# Designing a minibinder against Burkholderia TonB

The target is the energy transducer TonB from Burkholderia, possibly a single domain of it.

Target sequence: MPSNTSQTQTQTQTQTQTQTQTQAAPAPATPRFVTHPECALVKPDYPPQSLRMGEHGTVLVELETDAGGSVVVARVVTGSGYPRLDAAAREAVLASRCASHVENGTQIAIRARAPITFNLDD

Starting binder sequence: GWLQVDVGDFYLLLPLTEIARRASENPDRNSPAYRRYRRARRRIRREGRRAIRRARREGRSPSRALFAAARRVLA

The two are predicted to dock like this:
């Protein structure tokens, strides 16, 4: 016996556009990988417990921007060996921006990798 | 490679610009290429800090202001 008693109107597909729009300029399905982007990376706050325990190292963070250059995704691809440093680096990259990348006169989203180094200041 | 410049609360990552490339290809730190690189880096830091402070006072994006300042120095 089918239990289909919910008749909620979920018809959100109101497509009144009958124009045949040839996809003349395909939106980039995936961000273009850029080896050396121009970015203004927010400096991460050194976690106080990491400073106290002498934790240091470099975190390689992969970022994705929107077409305007705002970072919208950040993931750690190579950690420092210390989760607190990795998390701090990811948070800082998420707050960062890169320069808009333009191809054929159109701003596009990019993907890039940025190293974030935590040094014990001496 | 990457050229990283500390400016206020940011690391400004720049691709190798022509100025930085020429300096990195010449090991002589007294060369004209290296002096131009050092001067540009110092100006980016100074103008970048000013741009960040102004943007924050005016409620504008500090990172965009930093990019604009760096581009003016490197132009």
């Amino acid at each position: 016996m089918p239990s289909n008693t919910s008749q909620t109107q979920t018809q959100t597909q109101t497509q009144t556009q009958t124009q045949t729009q040839t996809q003349a300029a395909p939106a980039p399905a995936t961000p273009r990988f850029v080896t050396h982007p121009e970015c203004a990376l927010v400096k991460p706050d050194y976690p106080p417990q990491s400073l106290r325990m002498g934790e240091h190292g470099t975190v390689l963070v992969e970022l994705e921007t929107d077409a305007g250059g705002s970072v919208v995704v950040a993931r750690v691809v190579t950690g420092s060996g210390y989760p607190r440093l990795d998390a701090a680096a990811r948070e800082a990259v998420l707050a960062s921006r890169c320069a808009s990348h333009v191809e054929n006169g159109t701003q596009i989203a990019i993907r890039a990798r940025a190293p974030i180094t935590f040094n014990l200041d001496d | 490679g990457w050229l990283q410049v500390d400016v206020g609360d940011f690391y400004l990552l720049l691709p190798l610009t022509e100025i930085a490339r020429r300096a990195s290809e010449n090991p002589d730190r007294n060369s004209p290429a290296y002096r131009r690189y050092r001067r540009a880096r110092r100006r980016i830091r100074r103008e970048g800090r000013r741009a960040i402070r102004r943007a924050r006072r005016e409620g504008r994006s500090p990172s965009r202001a930093l990019f604009a300042a760096a581009r003016r120095v490197l132009a």

All structures and mutation effects described here come from computational prediction, not from measurement.

## Variant 1: F10D

What happens when F10, in the binder's second strand, becomes aspartate?

Result: The mutation is predicted to be deleterious. In the starting design, F10 rests against target residues A40, L41 and V42, whereas the variant cannot be placed reliably on the target. A small, charged side chain probably suits this nonpolar stretch poorly.

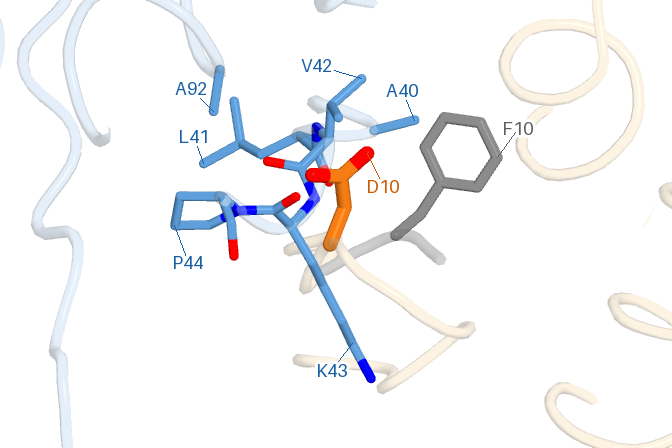
F10D laid onto the earlier design's pose near target A40, L41, V42 and K43, with the old side chain gray, the new one orange and target residues blue. The close-ups each come from a single predicted structure, whose polar contacts are dashed; the description keeps to bonds found in a majority of the models.

## Variant 2: A69M

How does methionine compare with A69 in the binder's third helix?

Result: It is predicted to be beneficial, and A69M becomes the running best. Neither residue makes lasting contact with the target, and binder D6 loses its packing against target K43, so the contacts do not explain the gain. Methionine may improve packing within the binder.

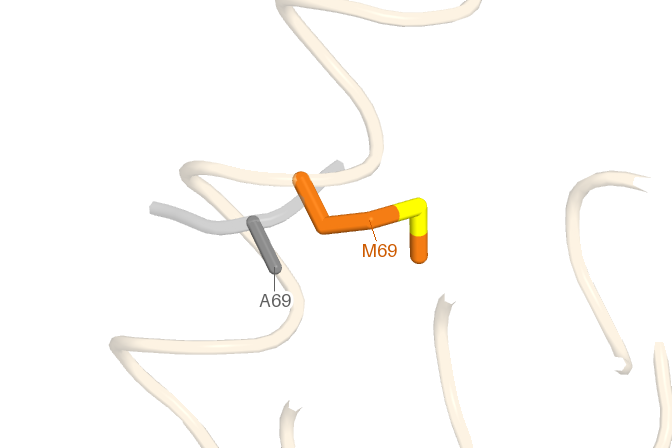
A69M, with no target residue close enough to be drawn.

## Variant 3: F67D

What does aspartate do in place of F67, also in the binder's third helix?

Result: A strongly deleterious effect is predicted. F67 lies across two target segments, E38 to A40 and R97 to A99, but with D67 the binding arrangement is uncertain. Aspartate likely cannot replace the broad nonpolar face of the ring.

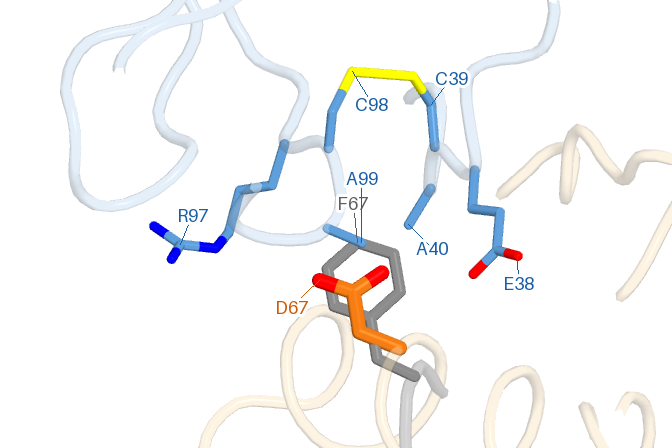
F67D beside target E38 to A40 and R97 to A99.

## Variant 4: L12T

What follows from replacing L12 with threonine in the binder's second strand?

Result: L12T is predicted to be highly deleterious. Leucine sits against target A40, while the threonine variant yields no dependable model of the complex. Threonine is shorter, more polar and branched next to the backbone, and any of these differences could disturb packing.

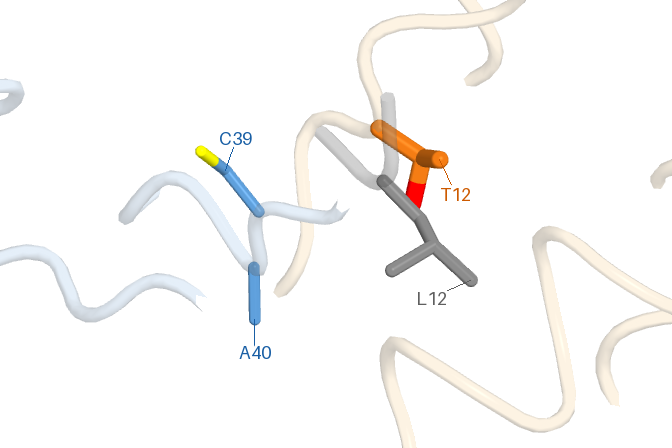
L12T near target C39 and A40.

## Variant 5: L14T

How does threonine fare at L14, in the binder loop after that strand?

Result: The change is predicted to be neutral, and the running best stays as it is. L14 only grazes target P37 and E38. T14 donates a hydrogen bond to E38, but binder L12 stops packing against target A40. An added hydrogen bond need not bring a net gain, perhaps because water can supply one as well.

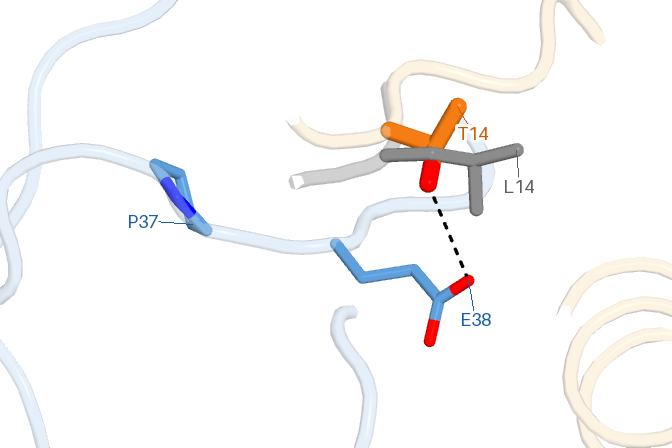
L14T near target P37 and E38.

## Variant 6: F10D

What does F10D do in a binder that carries A69M?

Result: Here it is predicted to be strongly deleterious. The ring's contact with target A40, L41 and V42 gives way to an uncertain complex, suggesting that M69 cannot compensate for its loss.

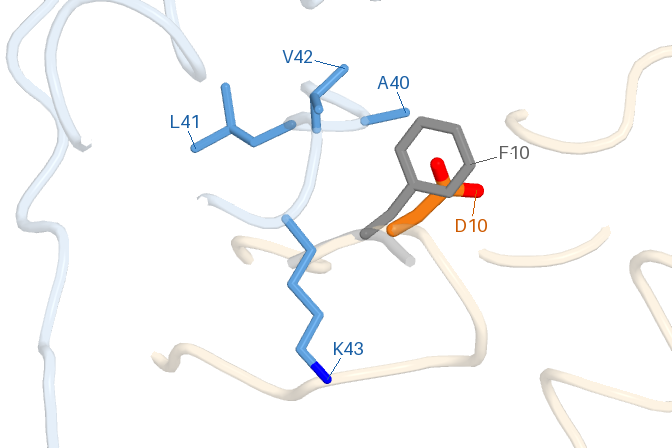
F10D beside target A40, L41, V42 and K43.

## Variant 7: F67R

What is the effect of arginine at binder position 67?

Result: Arginine is predicted to be severely deleterious. F67 covers target E38 to A40 and R97 to A99, whereas the R67 binder finds no convincing placement. Since both charges fare badly, the site seems to need a nonpolar surface, despite the charged target residues around it.

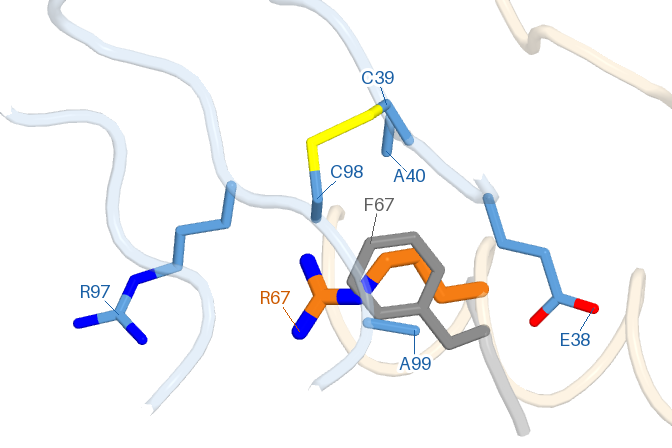
F67R beside target E38 to A40 and R97 to A99.

## Variant 8: L16D

What happens when the binder's loop residue L16 becomes aspartate?

Result: The mutation is predicted to be strongly beneficial and joins A69M in the running best. L16 has no consistent target contact, while D16 settles against target H36. Binder L12 again loses its packing on target A40. Aspartate may offer the histidine a suitable polar neighbour, or it may favor a useful loop shape.

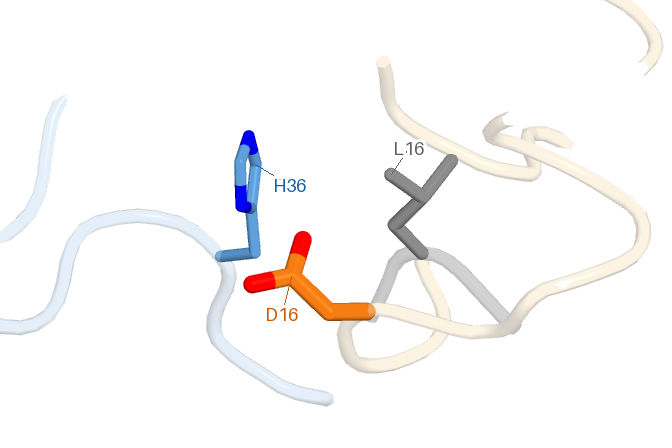
L16D near target H36.

## Variant 9: R64N

How does asparagine compare with R64 in the binder's third helix?

Result: R64N is predicted to be beneficial, so the running best now carries A69M, L16D and R64N. R64 puts a positive charge close to target R97, which the uncharged N64 merely brushes. Relief of repulsion plausibly contributes to the gain, which comes even though binder W2 loses its packing on target P115.

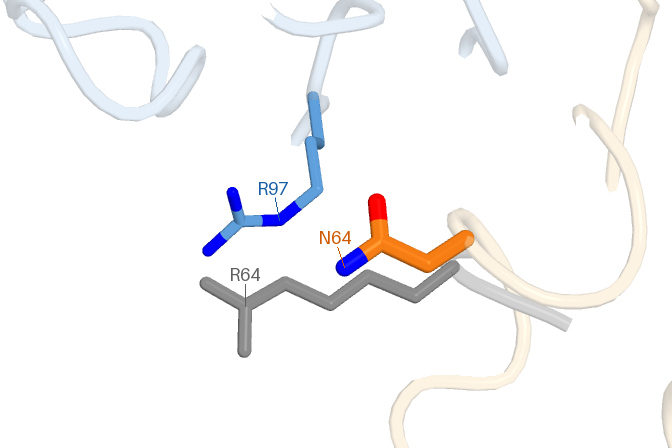
R64N near target R97.

## Variant 10: P15V

What does valine do at P15 in the binder's loop?

Result: The prediction is that it is highly deleterious. P15 nestles against target E38, and with valine the binder's position becomes unclear. Proline restricts its own backbone, so it may hold the loop in a shape that valine does not maintain.

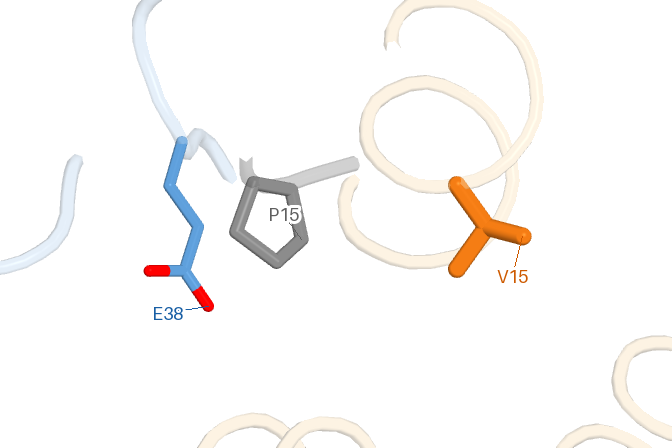
P15V laid onto the earlier design's pose near target E38.

## Variant 11: L12T

How does L12T fare in a binder that also has D16 and N64?

Result: It is again predicted to be strongly deleterious. By now L12 only skims target C39, yet threonine still leaves the complex poorly defined. So light a contact hardly explains the effect, and leucine may instead support the binder's own structure.

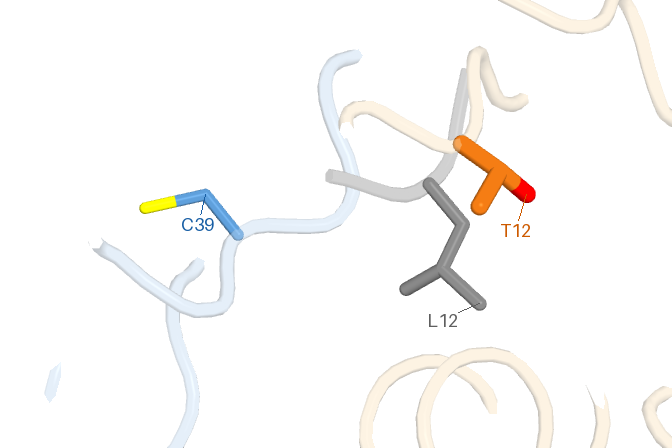
L12T near target C39.

## Variant 12: F10D

What is the effect of F10D alongside M69, D16 and N64?

Result: Once more, a strongly deleterious effect is predicted. F10 still lies on target A40, L41 and V42, and no trustworthy arrangement emerges with D10. The gains elsewhere apparently leave the binder dependent on this ring.

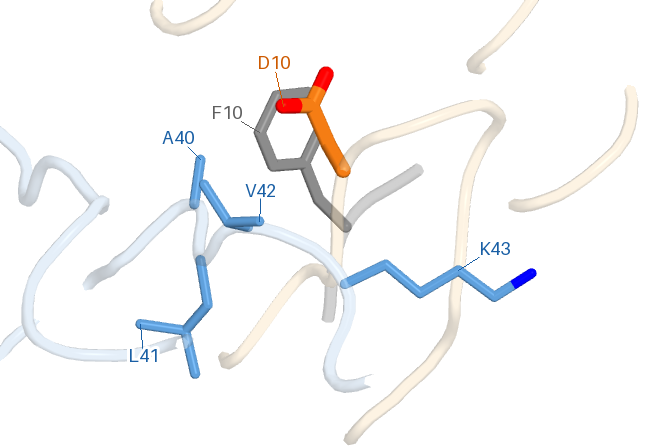
F10D beside target A40, L41, V42 and K43.

## Variant 13: N64E

What follows from placing glutamate at binder position 64?

Result: Relative to asparagine, it is predicted to be deleterious. Like N64, E64 only brushes target R97, and it forms no salt bridge. Binder S63 gains a hydrogen bond to R97, and binder W2 gains packing on target P37 and P115. However, binder D9 loses its backbone hydrogen bond with target K43, and binder F67 no longer packs against R97. These losses may outweigh the gains, so an opposite charge nearby is no guarantee of improvement.

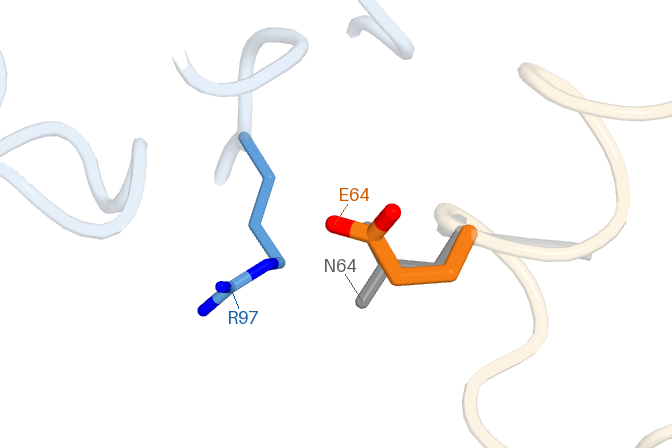
N64E near target R97.

## Variant 14: F67N

How does uncharged asparagine fare in place of the binder's F67?

Result: F67N is predicted to be strongly deleterious. N67 hydrogen bonds to the backbone of target A40 and R97, but of the ring's broad packing it retains only that on A99. Binder W2, D6 and L12 regain packing on target P115, K43 and A40, respectively. These additions apparently cannot make up for the missing aromatic surface.

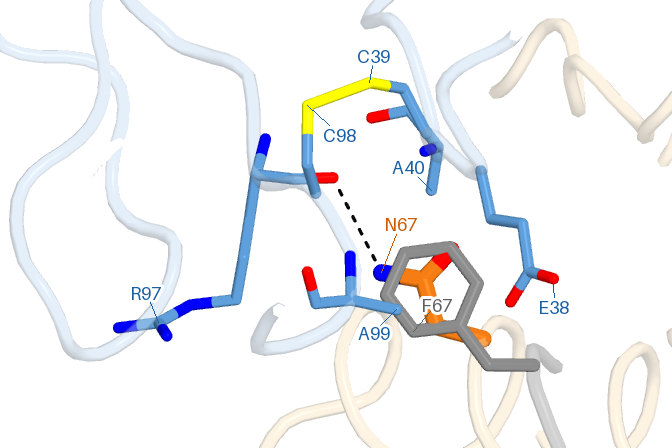
F67N beside target E38 to A40 and R97 to A99.

## Variant 15: D6E

What happens when D6, in the binder's first strand, is lengthened to glutamate?

Result: This is predicted to be deleterious. D6 forms a salt bridge with target K43 in the running best, and E6 keeps it while also packing against the lysine. The contacts do not account for the decline, though a longer, more flexible side chain may be costlier to hold in place.

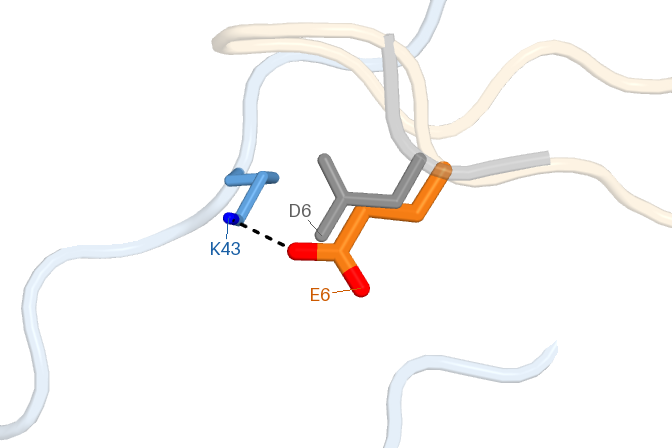
D6E near target K43.

## Variant 16: L12V

What does nonpolar valine do at binder position 12?

Result: Valine is predicted to be highly deleterious. It grazes target C39 just as leucine does. Elsewhere, binder W2 gains packing on target P37, while binder F67 loses its packing on target R97. Valine resembles threonine in shape, so polarity alone is unlikely to explain the L12T outcomes.

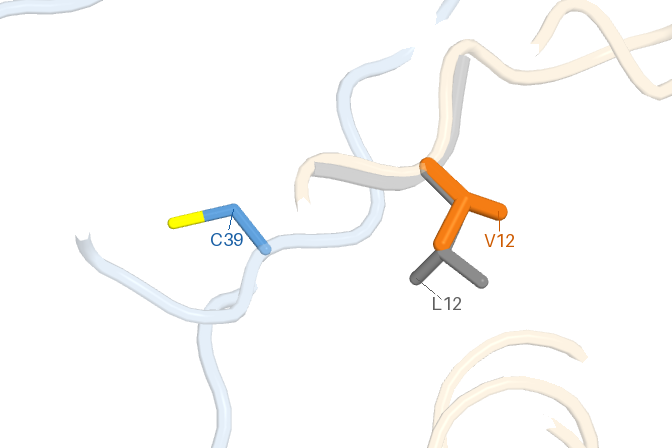
L12V near target C39.

## Variant 17: L12I

How does isoleucine, an isomer of leucine, compare with the binder's L12?

Result: It too is predicted to be strongly deleterious. I12 lightly touches target A40 as well as C39. Binder W2 and L14 gain packing on target P37 and E38, respectively, but binder F67 again loses its packing on target R97. Threonine, valine and isoleucine all branch at the beta carbon, suggesting that leucine's shape matters, perhaps in positioning the binder's F67.

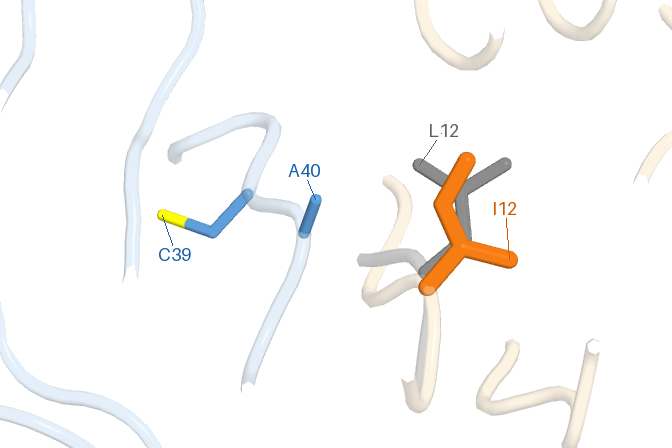
L12I near target C39 and A40.

## What this target wants from a binder

The best design overall carries L16D, R64N and A69M. It is predicted to be a large improvement on the start, and its interface is modelled with confidence.

Final binder sequence: GWLQVDVGDFYLLLPDTEIARRASENPDRNSPAYRRYRRARRRIRREGRRAIRRARREGRSPSNALFAMARRVLA

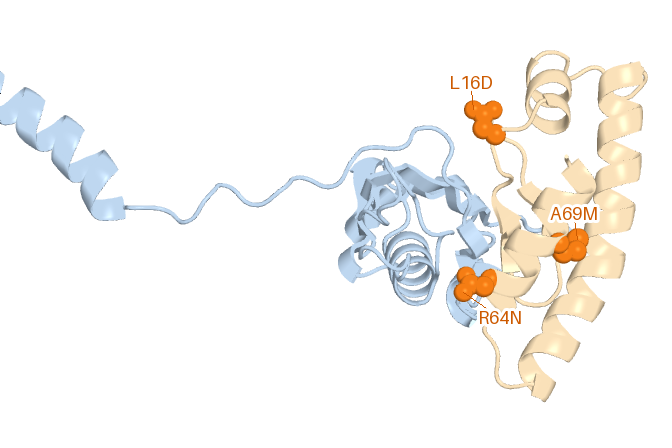
The final complex, with the target pale blue, the binder pale orange and the side chains that differ from the start as orange spheres.

The predictions favor a binder strand that pairs with the target, with backbone hydrogen bonds from binder D9, Y11 and L13 to target K43, L41 and C39, respectively. They favor large nonpolar side chains at two binder positions: F10 over target A40 to V42, and F67 across target E38 to A40 and R97 to A99. Binder position 12 prefers leucine and position 15 prefers proline, probably for their shapes.

Around this core, the preferred binder residues are aspartate at 6, paired with target K43, and uncharged asparagine at 64, near target R97. Aspartate at 16 and methionine at 69 are also favored, although neither is a prominent contact in the final model. Binder W2 rests on target H36 and binder R71 forms a salt bridge with target E38, but neither position is mutated here.

The predictions argue against aspartate at binder position 10, polar or charged residues at 67, beta-branched residues at 12, valine at 15, glutamate at 6, and arginine or glutamate at 64. On this target, extra hydrogen bonds appear to be a poor substitute for well-fitted nonpolar packing.